The starting design is a 112-residue nanobody modelled against a bacterial ArsR family transcriptional regulator, possibly a single domain of it. All structures and binding effects here come from computation, not from laboratory measurement.

Target sequence: MPITRRQFELGIDDAMARCMETIHQYLAERRDEAFTADEIFEGLRTELLEAVHSGLQSEFLRLEVPPSLVGHMARGTVNIALEKLCELGAVASRQIGGRKYYAYERELPPLR

Starting nanobody: EVQLVESGGGLVQAGGSLRLSCVASGIPVDKMFLAWYRQPPGNERDWVATIYKDEIVYADSVKGRFTVSRDNAKNTLYLQMNSLEPEDTATYYCWDYWRRIWGQGTLVTVSS

Co-folded model of the target and the binder:
């Protein structure tokens, strides 16, 4: 199944693109605040865990993750998604008081 | 750039042993979320084992016969395969869950 040119240029598959869109929407709804990666994960825990599981069960991957490790997989995925959103300029990051915070910056161009 | 390169595959008789290597580059192996998968000829990829930090989980079909370990100095993940059976014949792949990257694979053939 083809991916978009945008996905090719960014090096992301559909699962990462959906994760990025979900995180960006979460921040867009909360523009007056900034969050750490852990706070974003906790605010989206159910959605991110479901998205991670769904992305691994596609027709072509059928990947298994031990239940005890799914949370760790999802947290690492959030960190990568945030890095890519910052590279695109859709999310801004800033280190404040020794913690890295993320905030909505601008609209996310279509990834798919 | 993160890369995974498998090696150590070959022809072995049933009951024999092999040790596969997955050399990682770009990220320390003890900070990665890695798995071994295998693809028998003409079939889909099957999960073999997953490792994250000190937690290792095995598929039932390989428990007691296969052991995963790491060598941080060589940035390498290992799969020690003992008591090999013809159904273990497959191309073995190392997988990075977070970056969603496969290695190129190493072929193991177990003869009767």
């Amino acid at each position: 199944m083809p991916i978009t040119r945008r996905q090719f240029e960014l090096g992301i598959d559909d699962a990462m693109a959906r994760c990025m869109e979900t995180i960006h929407q979460y921040l867009a709804e909360r523009r007056d605040e900034a969050f750490t990666a852990d706070e974003i994960f906790e605010g989206l825990r159910t959605e991110l865990l479901e998205a991670v599981h769904s992305g691994l069960q596609s027709e072509f991957l059928r990947l298994e993750v031990p239940p005890s490790l799914v949370g760790h997989m999802a947290r690492g995925t959030v960190n990568i998604a945030l890095e890519k959103l910052c590279e695109l300029g859709a999310v801004a990051s800033r280190q404040i008081g020794g913690r890295k915070y993320y905030a909505y910056e601008r609209e996310l161009p279509p990834l798919r | 750039e993160v890369q995974l390169v498998e090696s150590g595959g070959g022809l072995v008789q049933a009951g024999g042993s092999l040790r596969l290597s997955c050399v990682a580059s770009g990220i320390p192996v003890d900070k990665m979320f890695l798995a071994w998968y295998r693809q028998p000829p003409g079939n889909e990829r099957d999960w073999v084992a997953t490792i994250y930090k000190d937690e290792i989980v095995y598929a039932d079909s390989v428990k007691g016969r296969f052991t995963v370990s790491r060598d941080n100095a060589k940035n390498t993940l290992y799969l020690q395969m003992n008591s090999l059976e013809p159904e273990d014949t497959a191309t073995y792949y190392c997988w990075d869950y977070w970056r969603r990257i496969w290695g190129q694979g190493t072929l193991v053939t177990v003869s009767s």

Residues are numbered sequentially along each chain, not by an antibody scheme. The binder's Phe33 (CDR1), Tyr52 (CDR2) and Trp98 (CDR3) lie against a target helix bearing Leu69, His72, Met73, Gly76 and Ile80. Its framework meets the target loop around Arg62, Leu63 and Glu64, while its Arg100 pairs with target Asp13. Each trial edits the parent, meaning the best binder so far.

## Trial 1: V57I/Y97F

Binder Val57 rests on target Pro66. Binder Tyr97 hydrogen-bonds to the target's Glu64 backbone and touches Val65 and Met73. Is the predicted effect of V57I/Y97F enhancing, neutral or detrimental?

Prediction: Strongly detrimental, and the parent stays. No reliable pose emerges. Phenylalanine lacks tyrosine's hydroxyl, so a hydrogen bond this parent depends on may be lost.

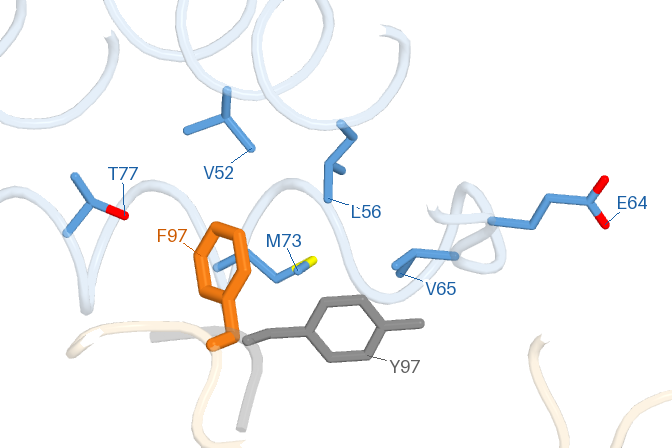
Y97F near target Glu64, Val65 and Met73, with the old side chain gray, the new one orange and target residues blue. Here and below, any dashes link polar atoms that lie close in one sampled model; the description keeps to bonds found in a majority of the models.

## Trial 2: F33L/Y97Q

Binder Phe33 covers target Leu69, His72 and Met73, the last of which binder Tyr97 also touches. Were the binder to carry F33L/Y97Q, how would it fare?

Prediction: Likely far worse than the parent. The model finds no convincing placement. Removing two aromatic rings probably leaves the patch around target Met73 poorly covered.

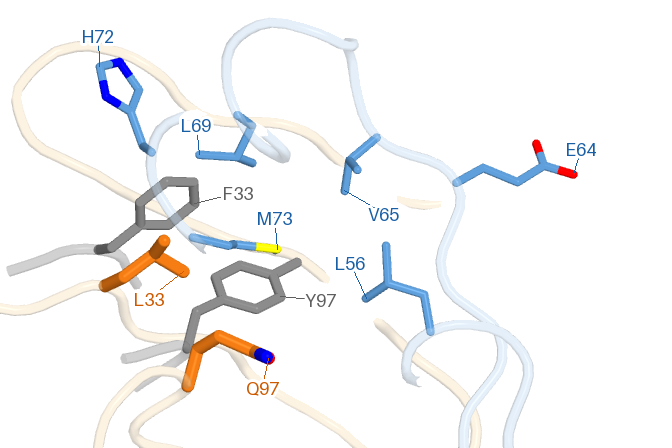
F33L and Y97Q with target Val65, Leu69, His72 and Met73.

## Trial 3: T50K/R100Y

Binder Thr50 touches target Pro66. Binder Arg100 forms a salt bridge with target Asp13 and bonds to the target's Gly55 backbone. Does T50K/R100Y leave predicted affinity intact?

Prediction: No, it drops sharply. The pose is uncertain. Lysine may put a charge in nonpolar surroundings, and tyrosine may fit poorly beside Asp13.

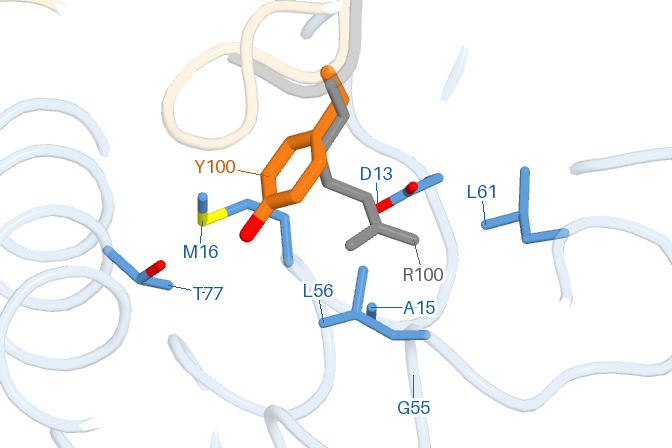
R100Y overlaid on the parent's pose, near target Asp13 and Gly55.

## Trial 4: T50I/E55K/Y97Q

Binder Glu55 hydrogen-bonds to target Ser68 and touches Leu69. Binder Thr50 and Tyr97 contact the target's Glu64–Pro66 stretch, and Tyr97 also meets Met73. Is T50I/E55K/Y97Q bad news for predicted binding?

Prediction: Yes, very bad news. No dependable pose results. Glutamine again replaces the ring at 97, a plausible cause, though the charge reversal at 55 could also contribute.

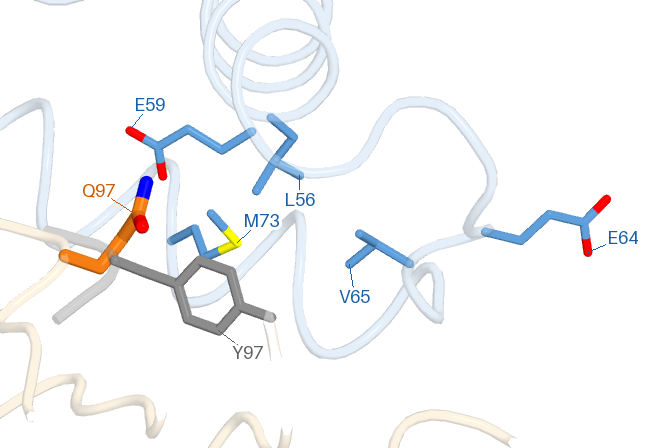
Y97Q beside target Glu64, Val65 and Met73.

## Trial 5: D30S/Y97F/W98F

Binder Asp30 has no lasting contact, and Tyr97 bonds to the target's Glu64 backbone. Binder Trp98 bonds to the backbone of target His72 and Met73, lying against both as well as Gly76 and Ile80. Is D30S/Y97F/W98F likely to gain or lose affinity?

Prediction: Likely to lose it, so the parent stays. Ser30 remains out of contact. Both phenylalanines keep nonpolar contacts, but Phe98 leaves His72, and neither side chain can donate a hydrogen bond. Those losses, along with the salt bridge from binder Glu44 to target Arg62, probably contribute.

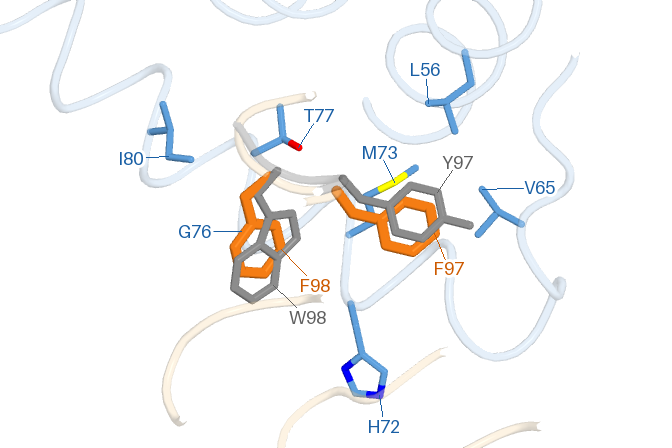
W98F and Y97F with target Val65, His72, Met73, Gly76 and Ile80.

## Trial 6: K53Q/R100N

Binder Lys53 in CDR2 has no steady partner, while Arg100 engages target Asp13 and Gly55. Is the predicted effect of K53Q/R100N enhancing, neutral or detrimental?

Prediction: Enhancing, and this becomes the parent. Gln53 stays clear of the target, and Asn100 hydrogen-bonds to Asp13. Binder Trp47 gains target Leu63, and binder Trp98 gains Thr77, though it and Phe33 lose His72. These mixed changes do not clearly explain the gain, but the salt bridge appears dispensable.

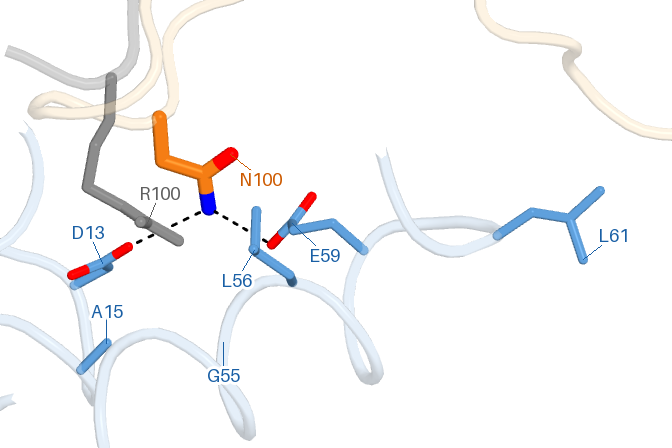
R100N near target Asp13 and Gly55.

## Trial 7: T50I/V57I/W98L

Binder Thr50 now only grazes target Leu63, and binder Val57 rests on Pro66. Binder Trp98 bonds to the target's Met73 backbone and covers Met73, Gly76, Thr77 and Ile80. How would a binder carrying T50I/V57I/W98L fare?

Prediction: Likely worse than the parent, which stays. Ile50 reaches target Phe60 and Leu63, and Ile57 adds Leu63. Leu98, however, loses the hydrogen bond and Thr77, which in this setting may outweigh the extra packing.

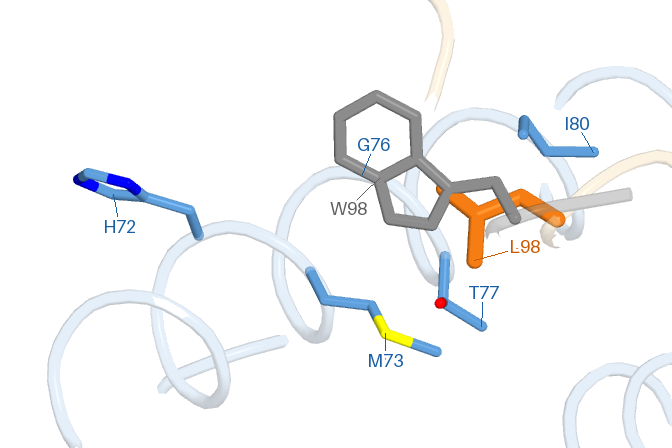
W98L against target Met73, Gly76, Thr77 and Ile80.

## Trial 8: V29I/T50I/Y97F

Binder Val29 has no stable contact, Thr50 brushes target Leu63, and Tyr97 now touches only target Met73. Does V29I/T50I/Y97F leave predicted affinity intact?

Prediction: It actually increases, giving a new parent. Ile29 stays off the interface. Ile50 meets target Leu63 and Val65, and Phe97 nestles among target Val52, Leu56 and Met73. Binder Arg45 and Asp46 also engage target Arg62. With Tyr97's hydrogen bond already absent in the parent, shedding hydroxyls at 50 and 97 plausibly suits these greasy surroundings.

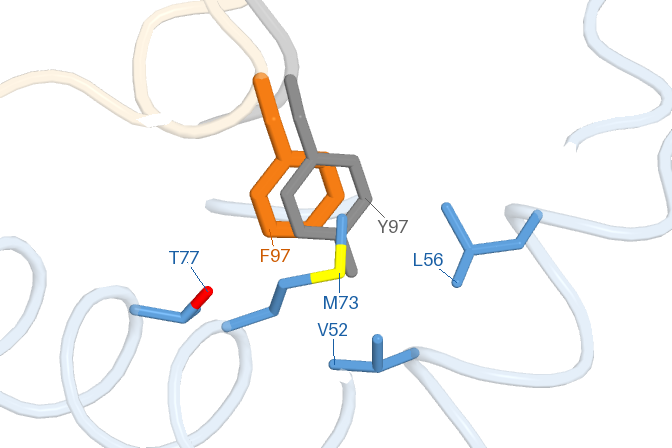
Y97F among target Val52, Leu56 and Met73.

## Trial 9: Y52R/W95K/R99L

Binder Tyr52 lies on target Leu69 and His72, Trp95 on target Leu61 and Leu63, and Arg99 skims target Ile80. Is Y52R/W95K/R99L bad news for predicted binding?

Prediction: Yes, very much so. The binder cannot be placed reliably. Two rings that covered leucines become flexible, charged chains, probably a poor match for that surface.

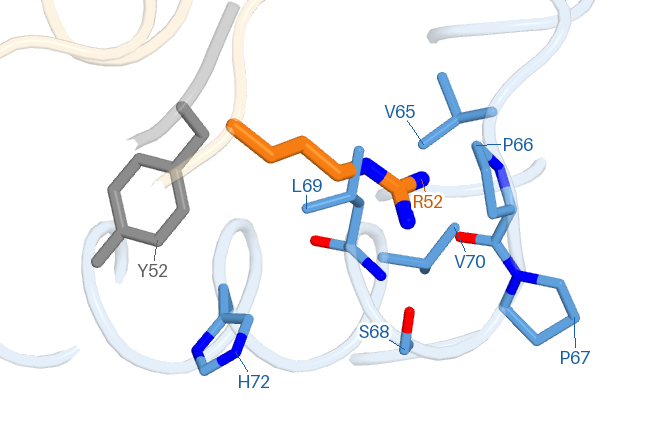
Y52R overlaid on the parent's pose, near target Ser68, Leu69 and His72.

## Trial 10: I50W/R99W/N100S

Binder Ile50 sits against target Leu63 and Val65, Arg99 skims target Ile80, and Asn100 bonds to target Asp13. Is I50W/R99W/N100S likely to gain or lose affinity?

Prediction: Likely to lose a great deal. No trustworthy pose appears. Tryptophan may be too bulky at 50, and serine too short to reach Asp13.

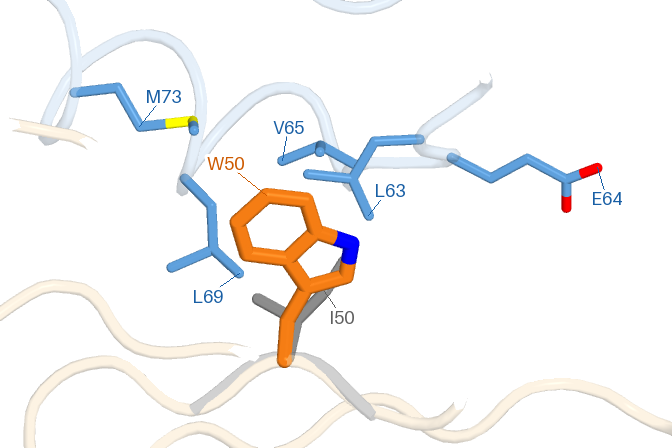
I50W overlaid on the parent's pose, beside target Leu63 and Val65.

## Trial 11: I50T/V57A/W98F

Binder Ile50 and Val57 cover target Leu63, Val65 and Pro66. Binder Trp98 spans the target helix from Met73 to Ile80, with one backbone hydrogen bond. Is the predicted effect of I50T/V57A/W98F enhancing, neutral or detrimental?

Prediction: Strongly detrimental. Thr50 touches target Leu69 instead, Ala57 keeps Pro66, and Phe98 loses Thr77 and the hydrogen bond. Binder Tyr37 also loses its bond to the target's Leu61 backbone. Shrinking three side chains probably loosens the fit on both loop and helix.

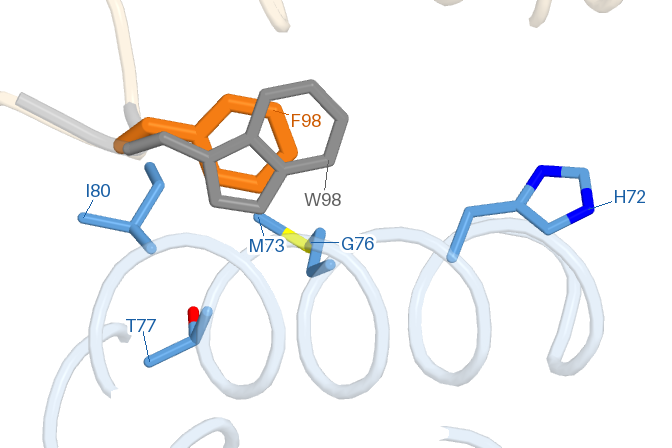
W98F against target Met73, Gly76, Thr77 and Ile80.

## Trial 12: E55F/V57Y/W95M

Binder Glu55 touches target Leu69, Val57 touches target Pro66, and Trp95 covers target Leu61 and Leu63. How would a binder carrying E55F/V57Y/W95M fare?

Prediction: Likely far worse than the parent. The pose is unresolved. Two new rings may crowd CDR2, while methionine offers less surface than tryptophan.

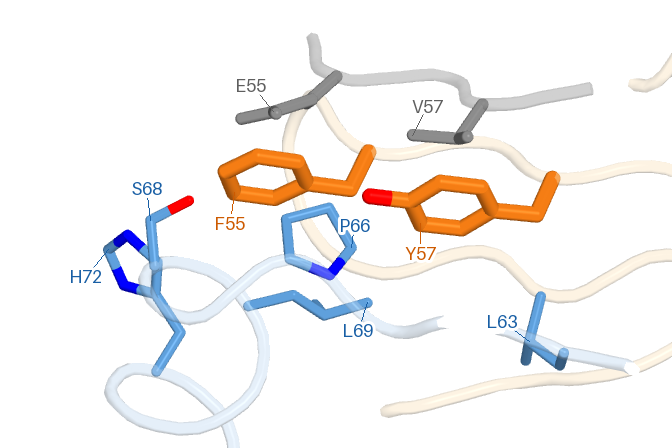
V57Y and E55F near target Leu63, Pro66 and Leu69.

## Trial 13: K31D/V57I/W98L

Binder Lys31 has no steady contact, and Val57 rests on target Pro66. Binder Trp98 covers target Met73, Gly76, Thr77 and Ile80 and bonds to the Met73 backbone. Does K31D/V57I/W98L leave predicted affinity intact?

Prediction: It actually rises, and this becomes the parent. Asp31 makes no lasting contact, Ile57 adds target Leu63, and Leu98 keeps all four helix contacts without the hydrogen bond. The pose shifts: binder Phe33 regains target His72, binder Ala35 meets Phe60, and binder Tyr37 moves its backbone bond from Leu61 to Glu59. The trial 7 variant shared Ile57 and Leu98 but lacked Ile29, Asp31 and Phe97, so their value seems to depend on context.

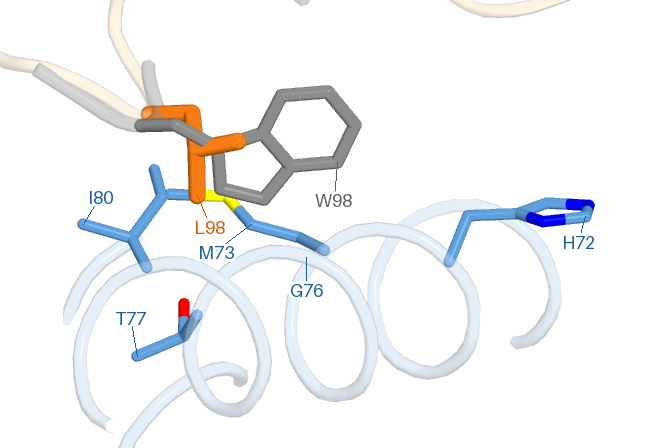
W98L with target Met73, Gly76, Thr77 and Ile80.

## Trial 14: F33L/L98V

Binder Phe33 covers target Leu69, His72 and Met73, and binder Leu98 continues along that helix to Ile80. Is F33L/L98V bad news for predicted binding?

Prediction: Yes, very bad news. No credible placement is found. Both replacements are nonpolar but smaller, and they may leave gaps against the helix.

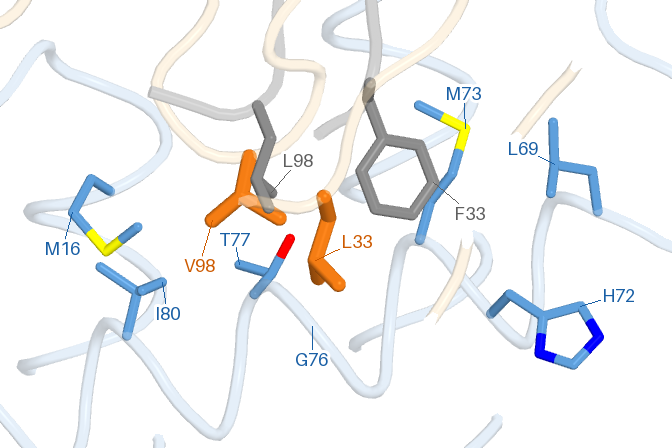
L98V and F33L along target Leu69, His72, Met73 and Ile80.

## Trial 15: I50T/I57V/L98K

Binder Ile50 touches target Phe60 and Leu63, Ile57 touches target Leu63 and Pro66, and Leu98 lies on the helix around target Gly76. Is I50T/I57V/L98K likely to gain or lose affinity?

Prediction: Likely to lose heavily. The model settles on no firm pose. Thinner packing at Leu63 and a charge against a mostly nonpolar helix face could both contribute.

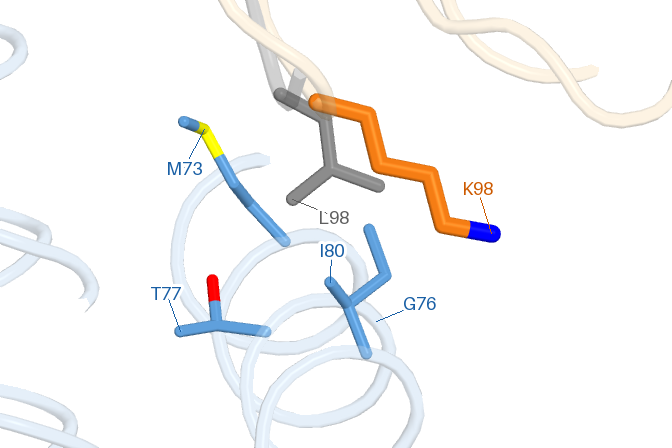
L98K overlaid on the parent's pose, by target Met73, Gly76, Thr77 and Ile80.

## Trial 16: Q53K/L98F/N100R

Binder Gln53 now touches target His72, Leu98 spans target Met73 to Ile80, and Asn100 bonds to target Asp13. Is the predicted effect of Q53K/L98F/N100R enhancing, neutral or detrimental?

Prediction: Strongly detrimental. Arg100 restores the salt bridge, but Lys53 loses contact and Phe98 misses Thr77. Binder Phe33 also loses target His72, and binder Tyr52 loses Ser68. The ion pair apparently cannot offset a poorer fit along the helix.

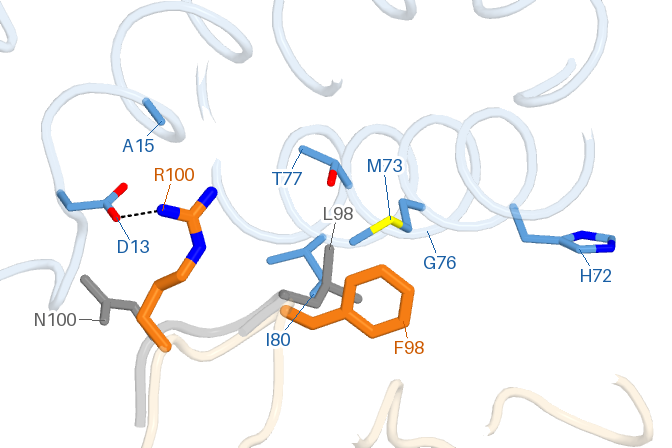
L98F and N100R with target Asp13, Met73, Thr77 and Ile80.

## Trial 17: F33T/F97I/L98F

Binder Phe97 sits among target Leu56, Phe60, Leu69 and Met73, while binder Phe33 and Leu98 also converge on Met73. How would a binder carrying F33T/F97I/L98F fare?

Prediction: Likely far worse than the parent. No pose is convincing. Losing the rings at 33 and 97 probably hollows out the hydrophobic core of the interface.

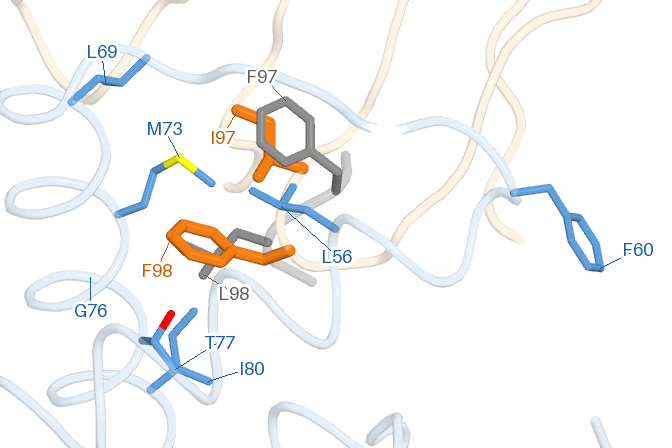
L98F and F97I among target Leu56, Phe60, Met73 and Ile80.

## Trial 18: F33Y/L98T

Binder Phe33 lies on target Leu69, His72 and Met73, and Leu98 on target Met73, Gly76, Thr77 and Ile80. Does F33Y/L98T leave predicted affinity intact?

Prediction: No, it falls steeply. The binder adopts a different pose, with Tyr33 touching target Gly76 and Ile80 and hydrogen-bonding to Asn79. Thr98 keeps only Met73 and Gly76. The added hydroxyls may suit the original nonpolar sites poorly, though neither edit is tested alone.

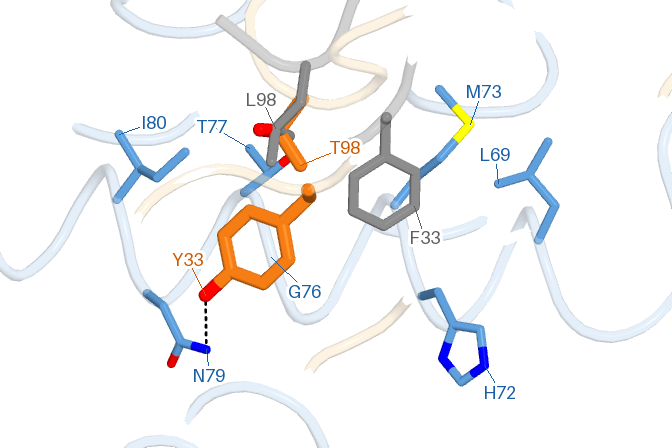
L98T and F33Y near target Met73, Gly76, Asn79 and Ile80.

## The best design and what the target wants

The best design comes from trial 13 and carries V29I/K31D/T50I/K53Q/V57I/Y97F/W98L/R100N. It is predicted to bind far better than the starting nanobody, with a confidently modelled interface.

Final sequence: EVQLVESGGGLVQAGGSLRLSCVASGIPIDDMFLAWYRQPPGNERDWVAIIYQDEIIYADSVKGRFTVSRDNAKNTLYLQMNSLEPEDTATYYCWDFLRNIWGQGTLVTVSS

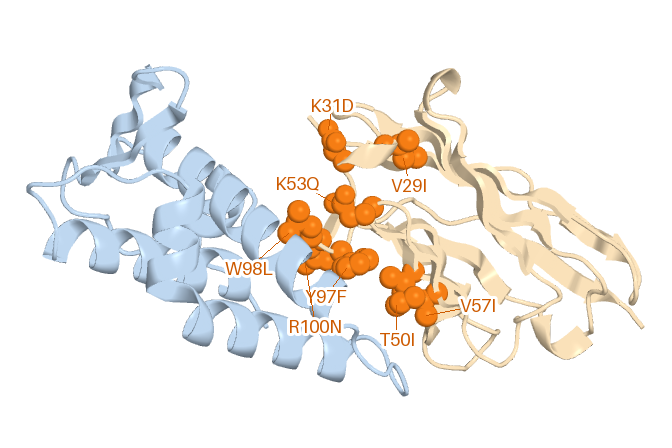
The whole final complex, with the target pale blue, the binder pale orange and side chains that differ from the start as orange spheres.

Because every trial combines edits, individual preferences are inferences. The predictions favor a closely fitted hydrophobic core: phenylalanine at binder 33 over target Leu69, His72 and Met73, phenylalanine at 97 among target Leu56, Phe60, Leu69 and Met73, and leucine at 98 reaching target Thr77 and Ile80. Isoleucines at binder 50 and 57 cover the target loop around Leu63, and binder Trp47 and Trp95 enclose target Phe60. Phe97, Leu98 and both isoleucines also appear in variants that fare worse, so they seem to work as a set.

Around that core, the predictions favor binder Tyr52 and Gln53 by target His72, with polar links from binder Tyr52 to target Ser68, Tyr37 to Glu59, Asp46 to Arg62 and Asn100 to Asp13. Binder Ile29 and Asp31 have no evident interface role.

The predictions disfavor combinations that remove the rings at binder 33, 52, 95 or 97, put lysine at 50, 95 or 98, add large aromatics at 50, 55 or 57, or place phenylalanine, valine or threonine at 98. Overall, they favor fitted nonpolar packing on the target's loop and helix over an extra salt bridge or hydrogen bond.